Engineer: The surface to cover is a strand-rich face with a short stretch of helix on either side. It offers valine, leucine, isoleucine, proline and tryptophan for greasy contact, with arginine, lysine, aspartate and glutamate set among and around them. It belongs to a DUF5615 domain-containing protein from Paenibacillus selenitireducens. The sequences come first, since every position number refers to them.
Target sequence: MSWDKELRIAIAKRQHVKVITMDRKITMGIPEKIGVHGLVTIRSPYEVTWVPMSEIKHVSRVIEMKRASE
Starting antibody Fv, heavy-chain then light-chain variable domain: VH: QVQLKQSGPGLVQPSQSLSITCTVSGFSLTRSIVHWVRQSPGKGLEWLGLILPGGKTIYSPAFISRLSISEDNSKSQVFFKMNSLQADDTAIYFCARALDQDNPPYFGYWGQGTSVTVSS VL: DIVMTQSQKFMSTTVGDRVSITCKASQNVGNELAWYQQKPGQSPKLLIYSASNRYTGVPDRFTGSGSGTDFTLTISNMQSEDLADYFCQQSSANTPGTFGGGTKLEIK

In silico complex, binder last:
Amino acid sequence: MSWDKELRIAIAKRQHVKVITMDRKITMGIPEKIGVHGLVTIRSPYEVTWVPMSEIKHVSRVIEMKRASE
Amino acid sequence: QVQLKQSGPGLVQPSQSLSITCTVSGFSLTRSIVHWVRQSPGKGLEWLGLILPGGKTIYSPAFISRLSISEDNSKSQVFFKMNSLQADDTAIYFCARALDQDNPPYFGYWGQGTSVTVSS
Amino acid sequence: DIVMTQSQKFMSTTVGDRVSITCKASQNVGNELAWYQQKPGQSPKLLIYSASNRYTGVPDRFTGSGSGTDFTLTISNMQSEDLADYFCQQSSANTPGTFGGGTKLEIK
């Protein structure tokens, strides 16, 4: 299953994503670029993660919710 | 002080395996991608593959059947192995890191190279 | 794959000259292009990234220009230490990065 469309939307709108890979790991952050070798760059406040597109099981865009605990 | 230091040149017999160790300093393998590139007289510079933080790999389609890249984070080492070498695999093999961990990689840091000759 | 062509394998020059090295991509690569310098027995050294940005420590006599398919590395006021091989590399998304065949600068 290709997740190009969801990731391109999230890149364009600077939206957070939840990415689940085939090994069931979860990566959360703002995707910045679908780069060479099929790597998508996902940035969080403290780290950058590179996720191969071929390893992605699922992508959901996380729409920013009103901050309940503010 | 980002450095990549490579092990051992080699004279390799046809059909044998090549093994190279890239020892890194000044950065962490837990936060950086390491790439492998070779340079041969006939084909110039060719990208071979990469290893991500966490140990997952991506290989060039031309080499995927005989290339294996792995790491030992506790030793700051990346291991390159290529099987079934032939004469046209004679090249200088490099490990490299991108300039700012960017994607796309602009290779700002290179190992010194490992010269490999496959005898005919 | 995107083929990177450096049409001149050798270029003759003299100290003080302006030299332009060209690189042509078989498809549009935007500005996703790097230039490297390599001297005999040494690893490549990054000169230019993103078509026109000089890497740290690169003298300002090195200028990268172009976009799309046609790129140029210009060396103004050529110095003897600039005698080397020069390679371009594209890093366009979703393709393997590929290198030009190189251009060797030589003394006339």

Analyst: Residues are counted straight along each chain, not by an antibody numbering scheme. The structures here are computed models, and each verdict on binding comes from scoring those models, not from a measurement. Whether any of these antibodies really binds is unknown. The starting design is the first parent, and its model doesn't settle on one placement against the target, so its contacts can't be read with confidence.

Engineer: Start in the third heavy-chain loop, with proline replaced by phenylalanine at position 104. Is the heavy-chain P104F variant predicted to be the better binder here?

Analyst: No, it is predicted comparable, so the parent stays. The new Phe104 makes no steady contact with the target. A large aromatic ring can bring affinity only if it finds a surface to rest on, and this one apparently doesn't.

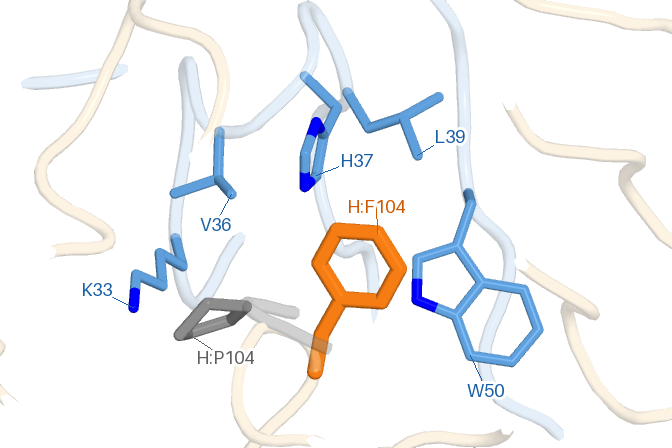
Heavy-chain P104F, with the old side chain in gray, the new one in orange and target residues Lys33, Val36, His37, Leu39 and Trp50 in blue. Each close-up shows one of several predicted models, with close polar atoms joined by dashes; the discussion ignores those that don't recur across predictions.

Engineer: Now the third light-chain loop, where asparagine 94 becomes threonine. Evaluate light-chain N94T: better binder, worse binder, or equivalent?

Analyst: Worse binder, by prediction, and the parent is kept. Neither Asn94 nor Thr94 has a dependable placement in these models, so the contacts don't explain the drop. The substitution trades an amide for a smaller side chain with a hydroxyl and a methyl group.

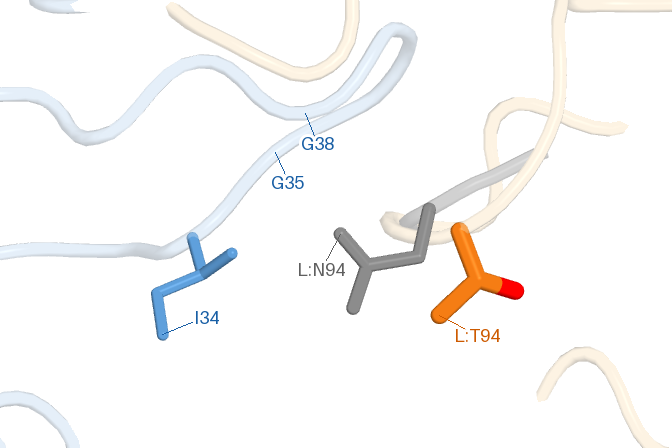
Light-chain N94T, drawn with target residues Ile34, Gly35 and Gly38.

Engineer: A little further along the same loop, glycine 97 becomes serine. What is your best estimate: does light-chain G97S strengthen, weaken or preserve binding to the target?

Analyst: Preserves it, by this computed estimate, so the parent doesn't change. In the variant, residue 97 hydrogen-bonds to target His37, but through its backbone, not through the new serine hydroxyl. The added side chain therefore has no visible role of its own, which fits a neutral result.

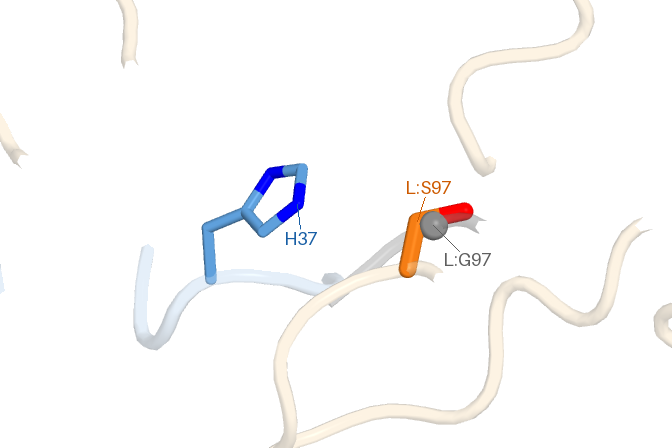
Light-chain G97S, drawn with target residue His37.

Engineer: Back to the third heavy-chain loop, at asparagine 103. Heavy-chain N103F: good idea or bad idea for binding?

Analyst: Bad idea; predicted binding drops, and the parent stays in place. The substitution puts a large, nonpolar ring where there was a mid-sized polar side chain. Neither version is placed reliably, so the models don't show what goes wrong; the extra bulk may be poorly tolerated, but that is only an inference.

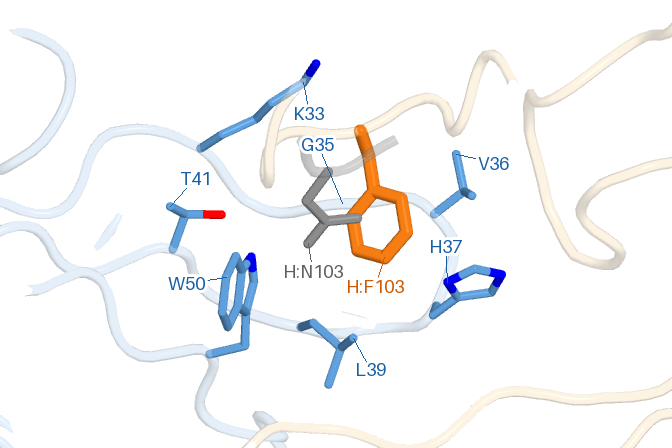
Heavy-chain N103F, drawn with target residues Lys33, Gly35, Val36, His37, Leu39, Thr41 and Trp50.

Engineer: Tyrosine at the same position keeps the ring but adds a hydroxyl. Does heavy-chain N103Y impair binding of this binder to the target?

Analyst: Yes, binding is predicted to be impaired, and the parent is retained. Again there is no trustworthy contact to compare before and after. Since the polar hydroxyl doesn't rescue the aromatic ring, size remains a possible common problem for both variants.

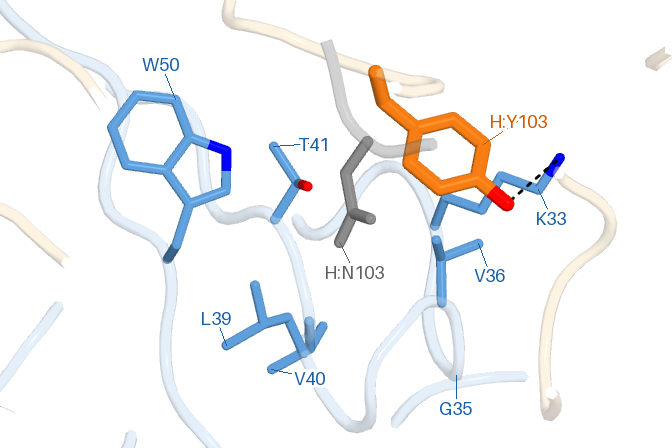
Heavy-chain N103Y, drawn with target residues Lys33, Gly35, Val36, Leu39, Val40, Thr41 and Trp50.

Engineer: In the third light-chain loop, serine 92 becomes asparagine. Is the light-chain S92N variant predicted to be the better binder?

Analyst: No, predicted worse, and the parent carries on. Asparagine is also polar but larger than serine. With residue 92 unsettled in both models, no contact accounts for the result.

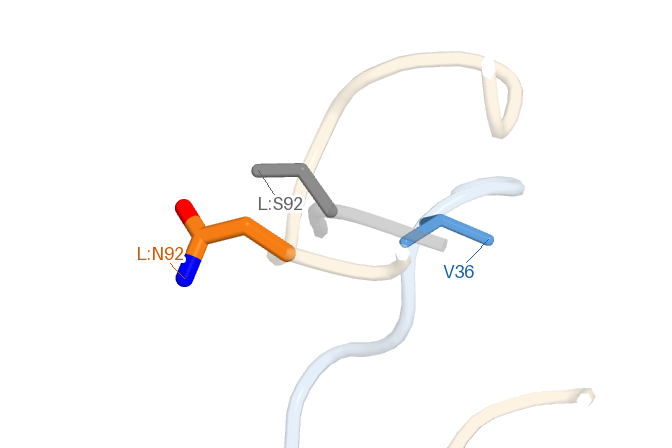
Light-chain S92N, drawn with target residue Val36.

Engineer: The second heavy-chain loop has a leucine at position 52. Evaluate heavy-chain L52I: better binder, worse binder, or equivalent?

Analyst: Equivalent, as predicted, so the parent is unchanged. In the variant, Ile52 lies against target Leu39, Trp50 and Pro52, a greasy patch that suits it. Leucine and isoleucine are the same size and equally nonpolar, which probably explains why exchanging them matters so little.

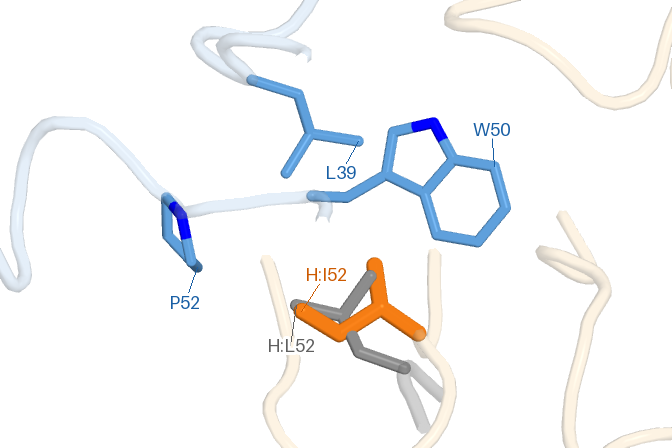
Heavy-chain L52I, drawn with target residues Leu39, Trp50 and Pro52.

Engineer: Return to the third light-chain loop, where proline 96 becomes glutamine. Would light-chain P96Q strengthen, weaken or preserve binding?

Analyst: Strengthens, by this computed estimate, and by a large margin. The variant becomes the new parent. Yet Gln96 itself only grazes target Val36 and His37, too little to explain so large a gain. Proline restricts the backbone and glutamine doesn't, so the loop may now adopt a better shape; that is an inference, not something the contacts show.

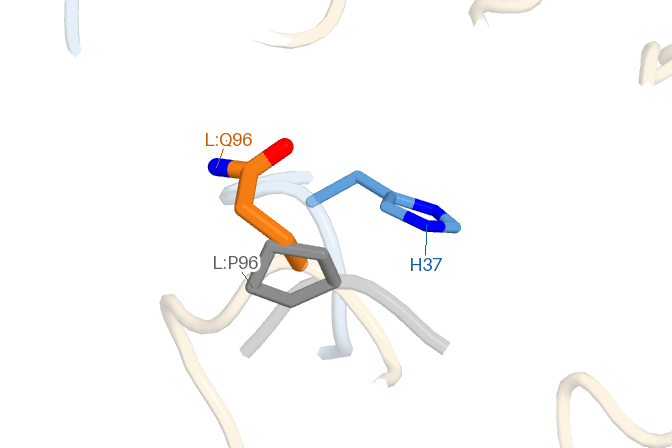
Light-chain P96Q, drawn with target residue His37.

Engineer: With Gln96 in place, serine 91 in the same loop becomes alanine. Light-chain S91A: good idea or bad idea for binding?

Analyst: Bad idea; binding is predicted to drop, and the Gln96 parent stays. Ser91 rests against target Val36 in the parent, while Ala91 hardly reaches it. Alanine is slightly smaller and lacks the hydroxyl, so the thinner contact is a plausible cause.

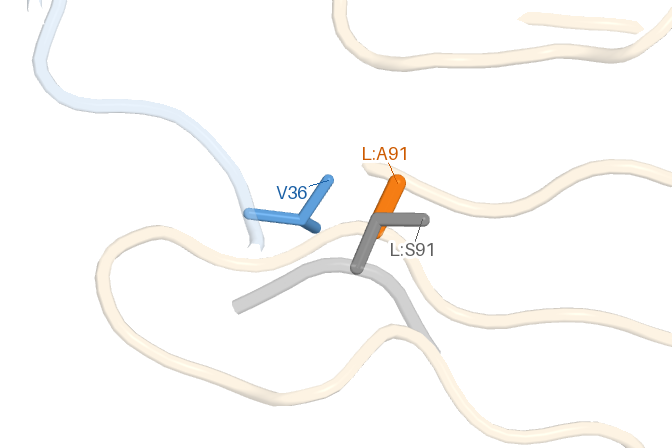
Light-chain S91A in the Gln96 parent, drawn with target residue Val36.

Engineer: Two positions along, alanine 93 becomes glutamate. Does light-chain A93E impair binding of this binder to the target?

Analyst: No, it is predicted to improve binding, and the variant is the next parent. Ala93 touches only target Ile34. Glu93 keeps that contact and adds a salt bridge with target Arg8, where opposite charges attract. Neighboring light-chain Asn94 also comes to rest against target Gly38. The new charge pairing is the likeliest source of the gain.

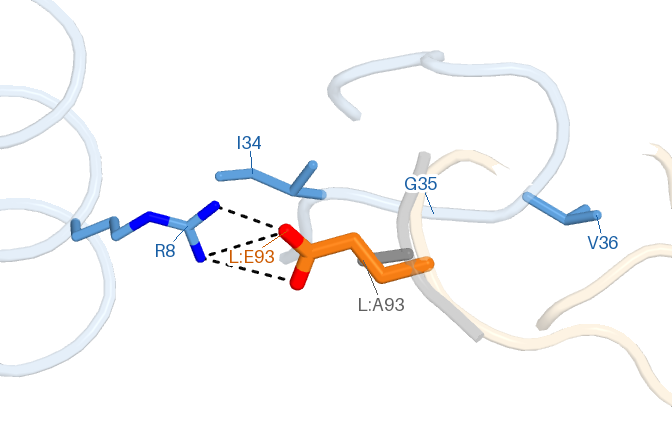
Light-chain A93E, drawn with target residues Arg8, Ile34, Gly35 and Val36.

Engineer: The parent now carries both Glu93 and Gln96, so serine 91 can be tested in a new setting. Is the light-chain S91A variant predicted to be the better binder this time?

Analyst: No, predicted worse, as in the earlier background, and the parent holds. Ser91 sits on target Val36, and Ala91 again loses most of that contact. Light-chain Asn94 also gives up its contact with target Gly38. The smaller side chain may simply fill the space less well.

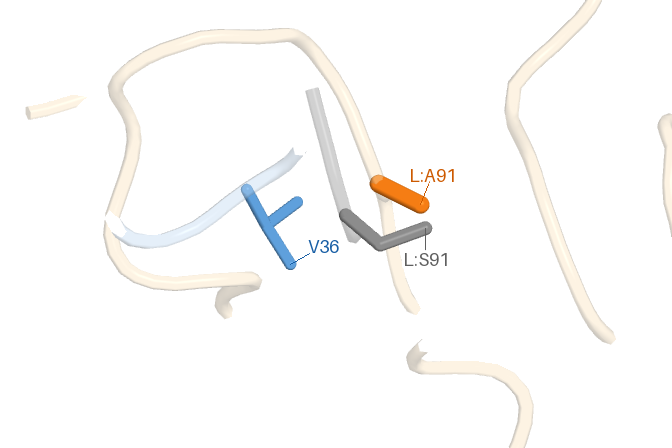
Light-chain S91A in the parent with Glu93 and Gln96, drawn with target residue Val36.

Engineer: Next, keep some bulk at light-chain position 93 but remove the charge, with glutamate becoming valine. Evaluate light-chain E93V: better binder, worse binder, or equivalent?

Analyst: Worse binder, by a large predicted margin, so Glu93 remains in the parent. Val93 still lies against target Ile34, but the salt bridge with target Arg8 is gone, and so is the contact between light-chain Asn94 and target Gly38. Greasy contact with Ile34 survives while binding is predicted to fall sharply, which suggests that the negative charge matters.

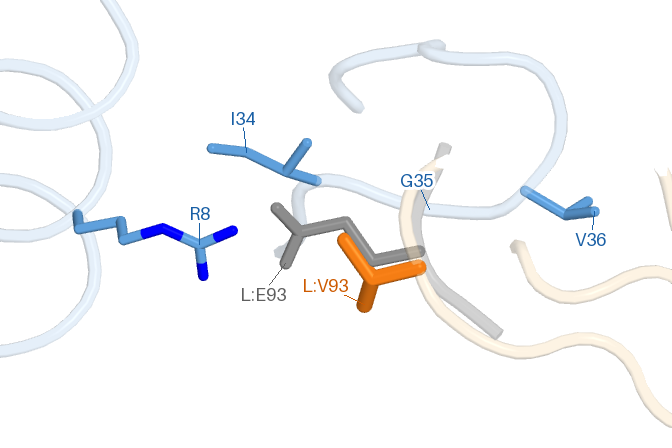
Light-chain E93V, drawn with target residues Arg8, Ile34, Gly35 and Val36.

Engineer: Over to the third heavy-chain loop, where proline 105 becomes glycine. Does heavy-chain P105G strengthen, weaken or preserve binding to the target?

Analyst: Strengthens, by this computed estimate, and the variant becomes the parent. Pro105 rests on target Val36, and Gly105 has little left to touch it with. Other contacts rearrange: heavy-chain Gln101 meets target Val48, and heavy-chain Pro104 moves from target Lys33 to target Trp50. On the light chain, Ser91 leaves Val36, Asn94 leaves Gly38, and Glu93 now lies near target Asp4, a like charge. Glycine is small and flexible, so the gain may come from letting the loop resettle, though the mixed contacts don't prove it.

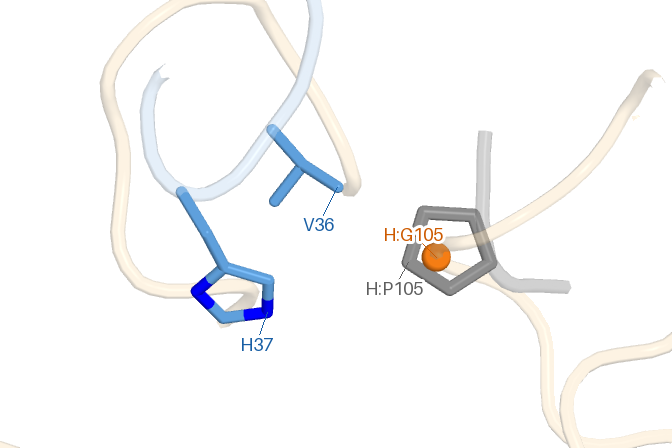
Heavy-chain P105G, drawn with target residues Val36 and His37.

Engineer: In the first heavy-chain loop, arginine 31 becomes lysine. Heavy-chain R31K: good idea or bad idea for binding?

Analyst: Neither, really. Binding is predicted to hold steady, and the parent stays. Both side chains merely skim target Trp50. The positive charge is kept and the residue has little contact to lose, so a neutral result is unsurprising.

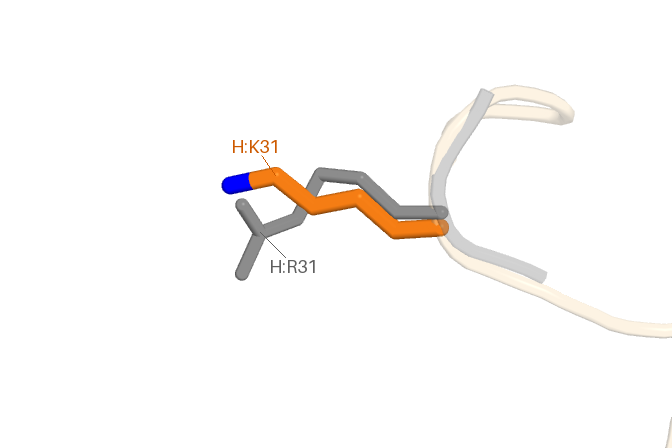
Heavy-chain R31K, where no target residue is close enough to be drawn.

Engineer: The second heavy-chain loop has a proline at position 53, and here it becomes tyrosine. Does heavy-chain P53Y impair binding of this binder to the target?

Analyst: Yes, binding is predicted to be impaired, and Pro53 is kept. In the parent, the compact proline lies against target Trp50. Tyr53 sits against target Thr49 instead. Its larger ring probably doesn't fit where proline did, and the contact with the tryptophan is lost.

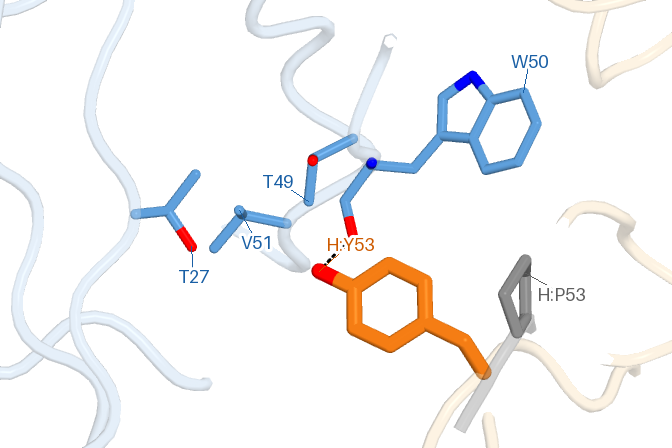
Heavy-chain P53Y, drawn with target residues Thr27, Thr49, Trp50 and Val51.

Engineer: Light-chain asparagine 94 can now be revisited in a parent whose pose is better defined. Is the N94T variant predicted to be the better binder in this background?

Analyst: No, predicted worse, so Asn94 stays. Residue 94 forms a backbone-to-backbone hydrogen bond with target Gly35, and that bond is present with either side chain. The listed contact is therefore the same before and after, and it can't explain the loss. Asparagine is preferred in both backgrounds, for reasons the models leave open.

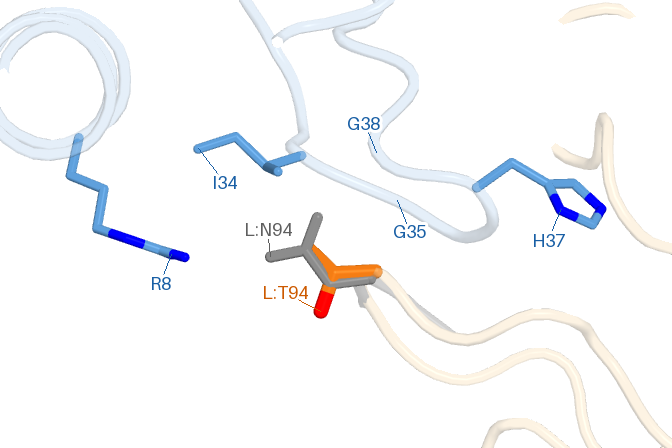
Light-chain N94T in the parent with heavy-chain Gly105, drawn with target residues Arg8, Ile34, Gly35, His37 and Gly38.

Engineer: At light-chain position 93, aspartate would keep the negative charge on a shorter side chain. Evaluate light-chain E93D: better binder, worse binder, or equivalent?

Analyst: Worse binder, according to the prediction, and the parent keeps Glu93. Glutamate pairs with target Arg8 and touches Ile34, despite lying near the like charge of target Asp4. Aspartate pairs with target Lys33 instead and touches Ile34 and Gly35. It still has a salt bridge, so charge alone isn't enough; the shorter side chain probably can't serve Arg8 as glutamate does.

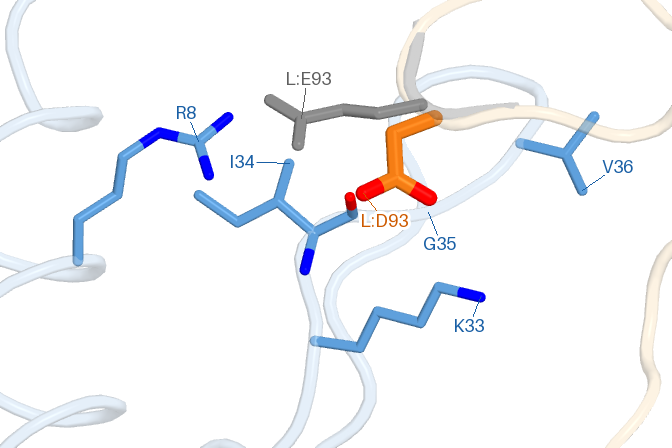
Light-chain E93D, drawn with target residues Arg8, Lys33, Ile34, Gly35 and Val36.

Engineer: In the third heavy-chain loop, aspartate 102 becomes asparagine, which is close in size but uncharged. Would heavy-chain D102N strengthen, weaken or preserve binding?

Analyst: Preserves it, by this computed estimate, so the parent stands. Asp102 has a salt bridge with target Arg43 but also lies near target Glu32, a like charge. Asn102 keeps a hydrogen bond to Arg43 without the charge. Weaker attraction and relieved repulsion may roughly cancel.

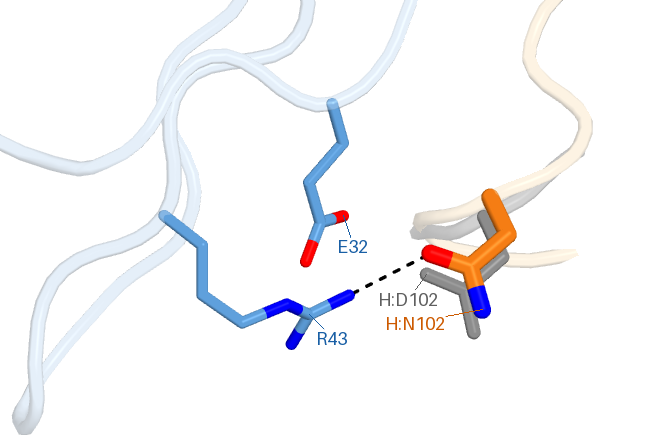
Heavy-chain D102N, drawn with target residues Glu32 and Arg43.

Engineer: Which design is the overall best, and what does its interface look like?

Analyst: It is the parent just used, which differs from the start by light-chain P96Q, light-chain A93E and heavy-chain P105G. It is predicted to bind far better than the starting design, and its modelled pose is now confident.
Final design, heavy-chain then light-chain variable domain: VH: QVQLKQSGPGLVQPSQSLSITCTVSGFSLTRSIVHWVRQSPGKGLEWLGLILPGGKTIYSPAFISRLSISEDNSKSQVFFKMNSLQADDTAIYFCARALDQDNPGYFGYWGQGTSVTVSS VL: DIVMTQSQKFMSTTVGDRVSITCKASQNVGNELAWYQQKPGQSPKLLIYSASNRYTGVPDRFTGSGSGTDFTLTISNMQSEDLADYFCQQSSENTQGTFGGGTKLEIK

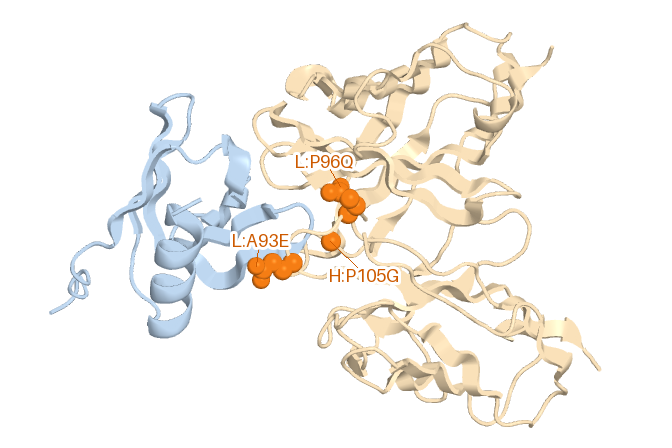
The whole final complex, with the target in pale blue, the binder in pale orange and the side chains that differ from the start as orange spheres.

Engineer: What does this target want from a binder, then?

Analyst: The predictions favor a greasy heavy-chain center with well-placed charges around it. Heavy-chain Leu52 and Ile58 cover target Leu39 and Pro52, while Ile33, Pro53 and Pro104 lie against target Trp50. Heavy-chain Trp47 and Leu50 meet target His37. Of these, only positions 52, 53 and 104 were varied. Isoleucine serves as well as leucine at 52, and compact proline is favored over tyrosine at 53. Phenylalanine at 104 was neutral, but only in the unsettled starting design.

Charge needs the right partner and the right length. At light-chain position 93, glutamate paired with target Arg8 is favored over alanine, valine and aspartate. Heavy-chain Lys56 with target Glu55, and light-chain Glu32 with target Lys33, are further salt bridges worth keeping, though neither was tested. At heavy-chain position 102, a hydrogen bond to target Arg43 seems to serve as well as a salt bridge.

Loop shape seems to matter too. Glutamine is strongly favored over proline at light-chain position 96, and glycine over proline at heavy-chain position 105, although direct contacts explain neither gain well. Keep asparagine at light-chain position 94 and serine at 91, since their replacements did worse in both backgrounds tried. The reason at 91 is uncertain, because the final model no longer shows its contact with target Val36.

What to avoid, on these predictions, is phenylalanine or tyrosine at heavy-chain position 103, asparagine at light-chain position 92, and any uncharged or shortened replacement for light-chain Glu93. The warnings for 103 and 92 come from the starting design, whose pose was unsettled, so they deserve less confidence. Heavy-chain position 31, which takes lysine as readily as arginine, and light-chain position 97, which accepted serine in the starting design, look more forgiving.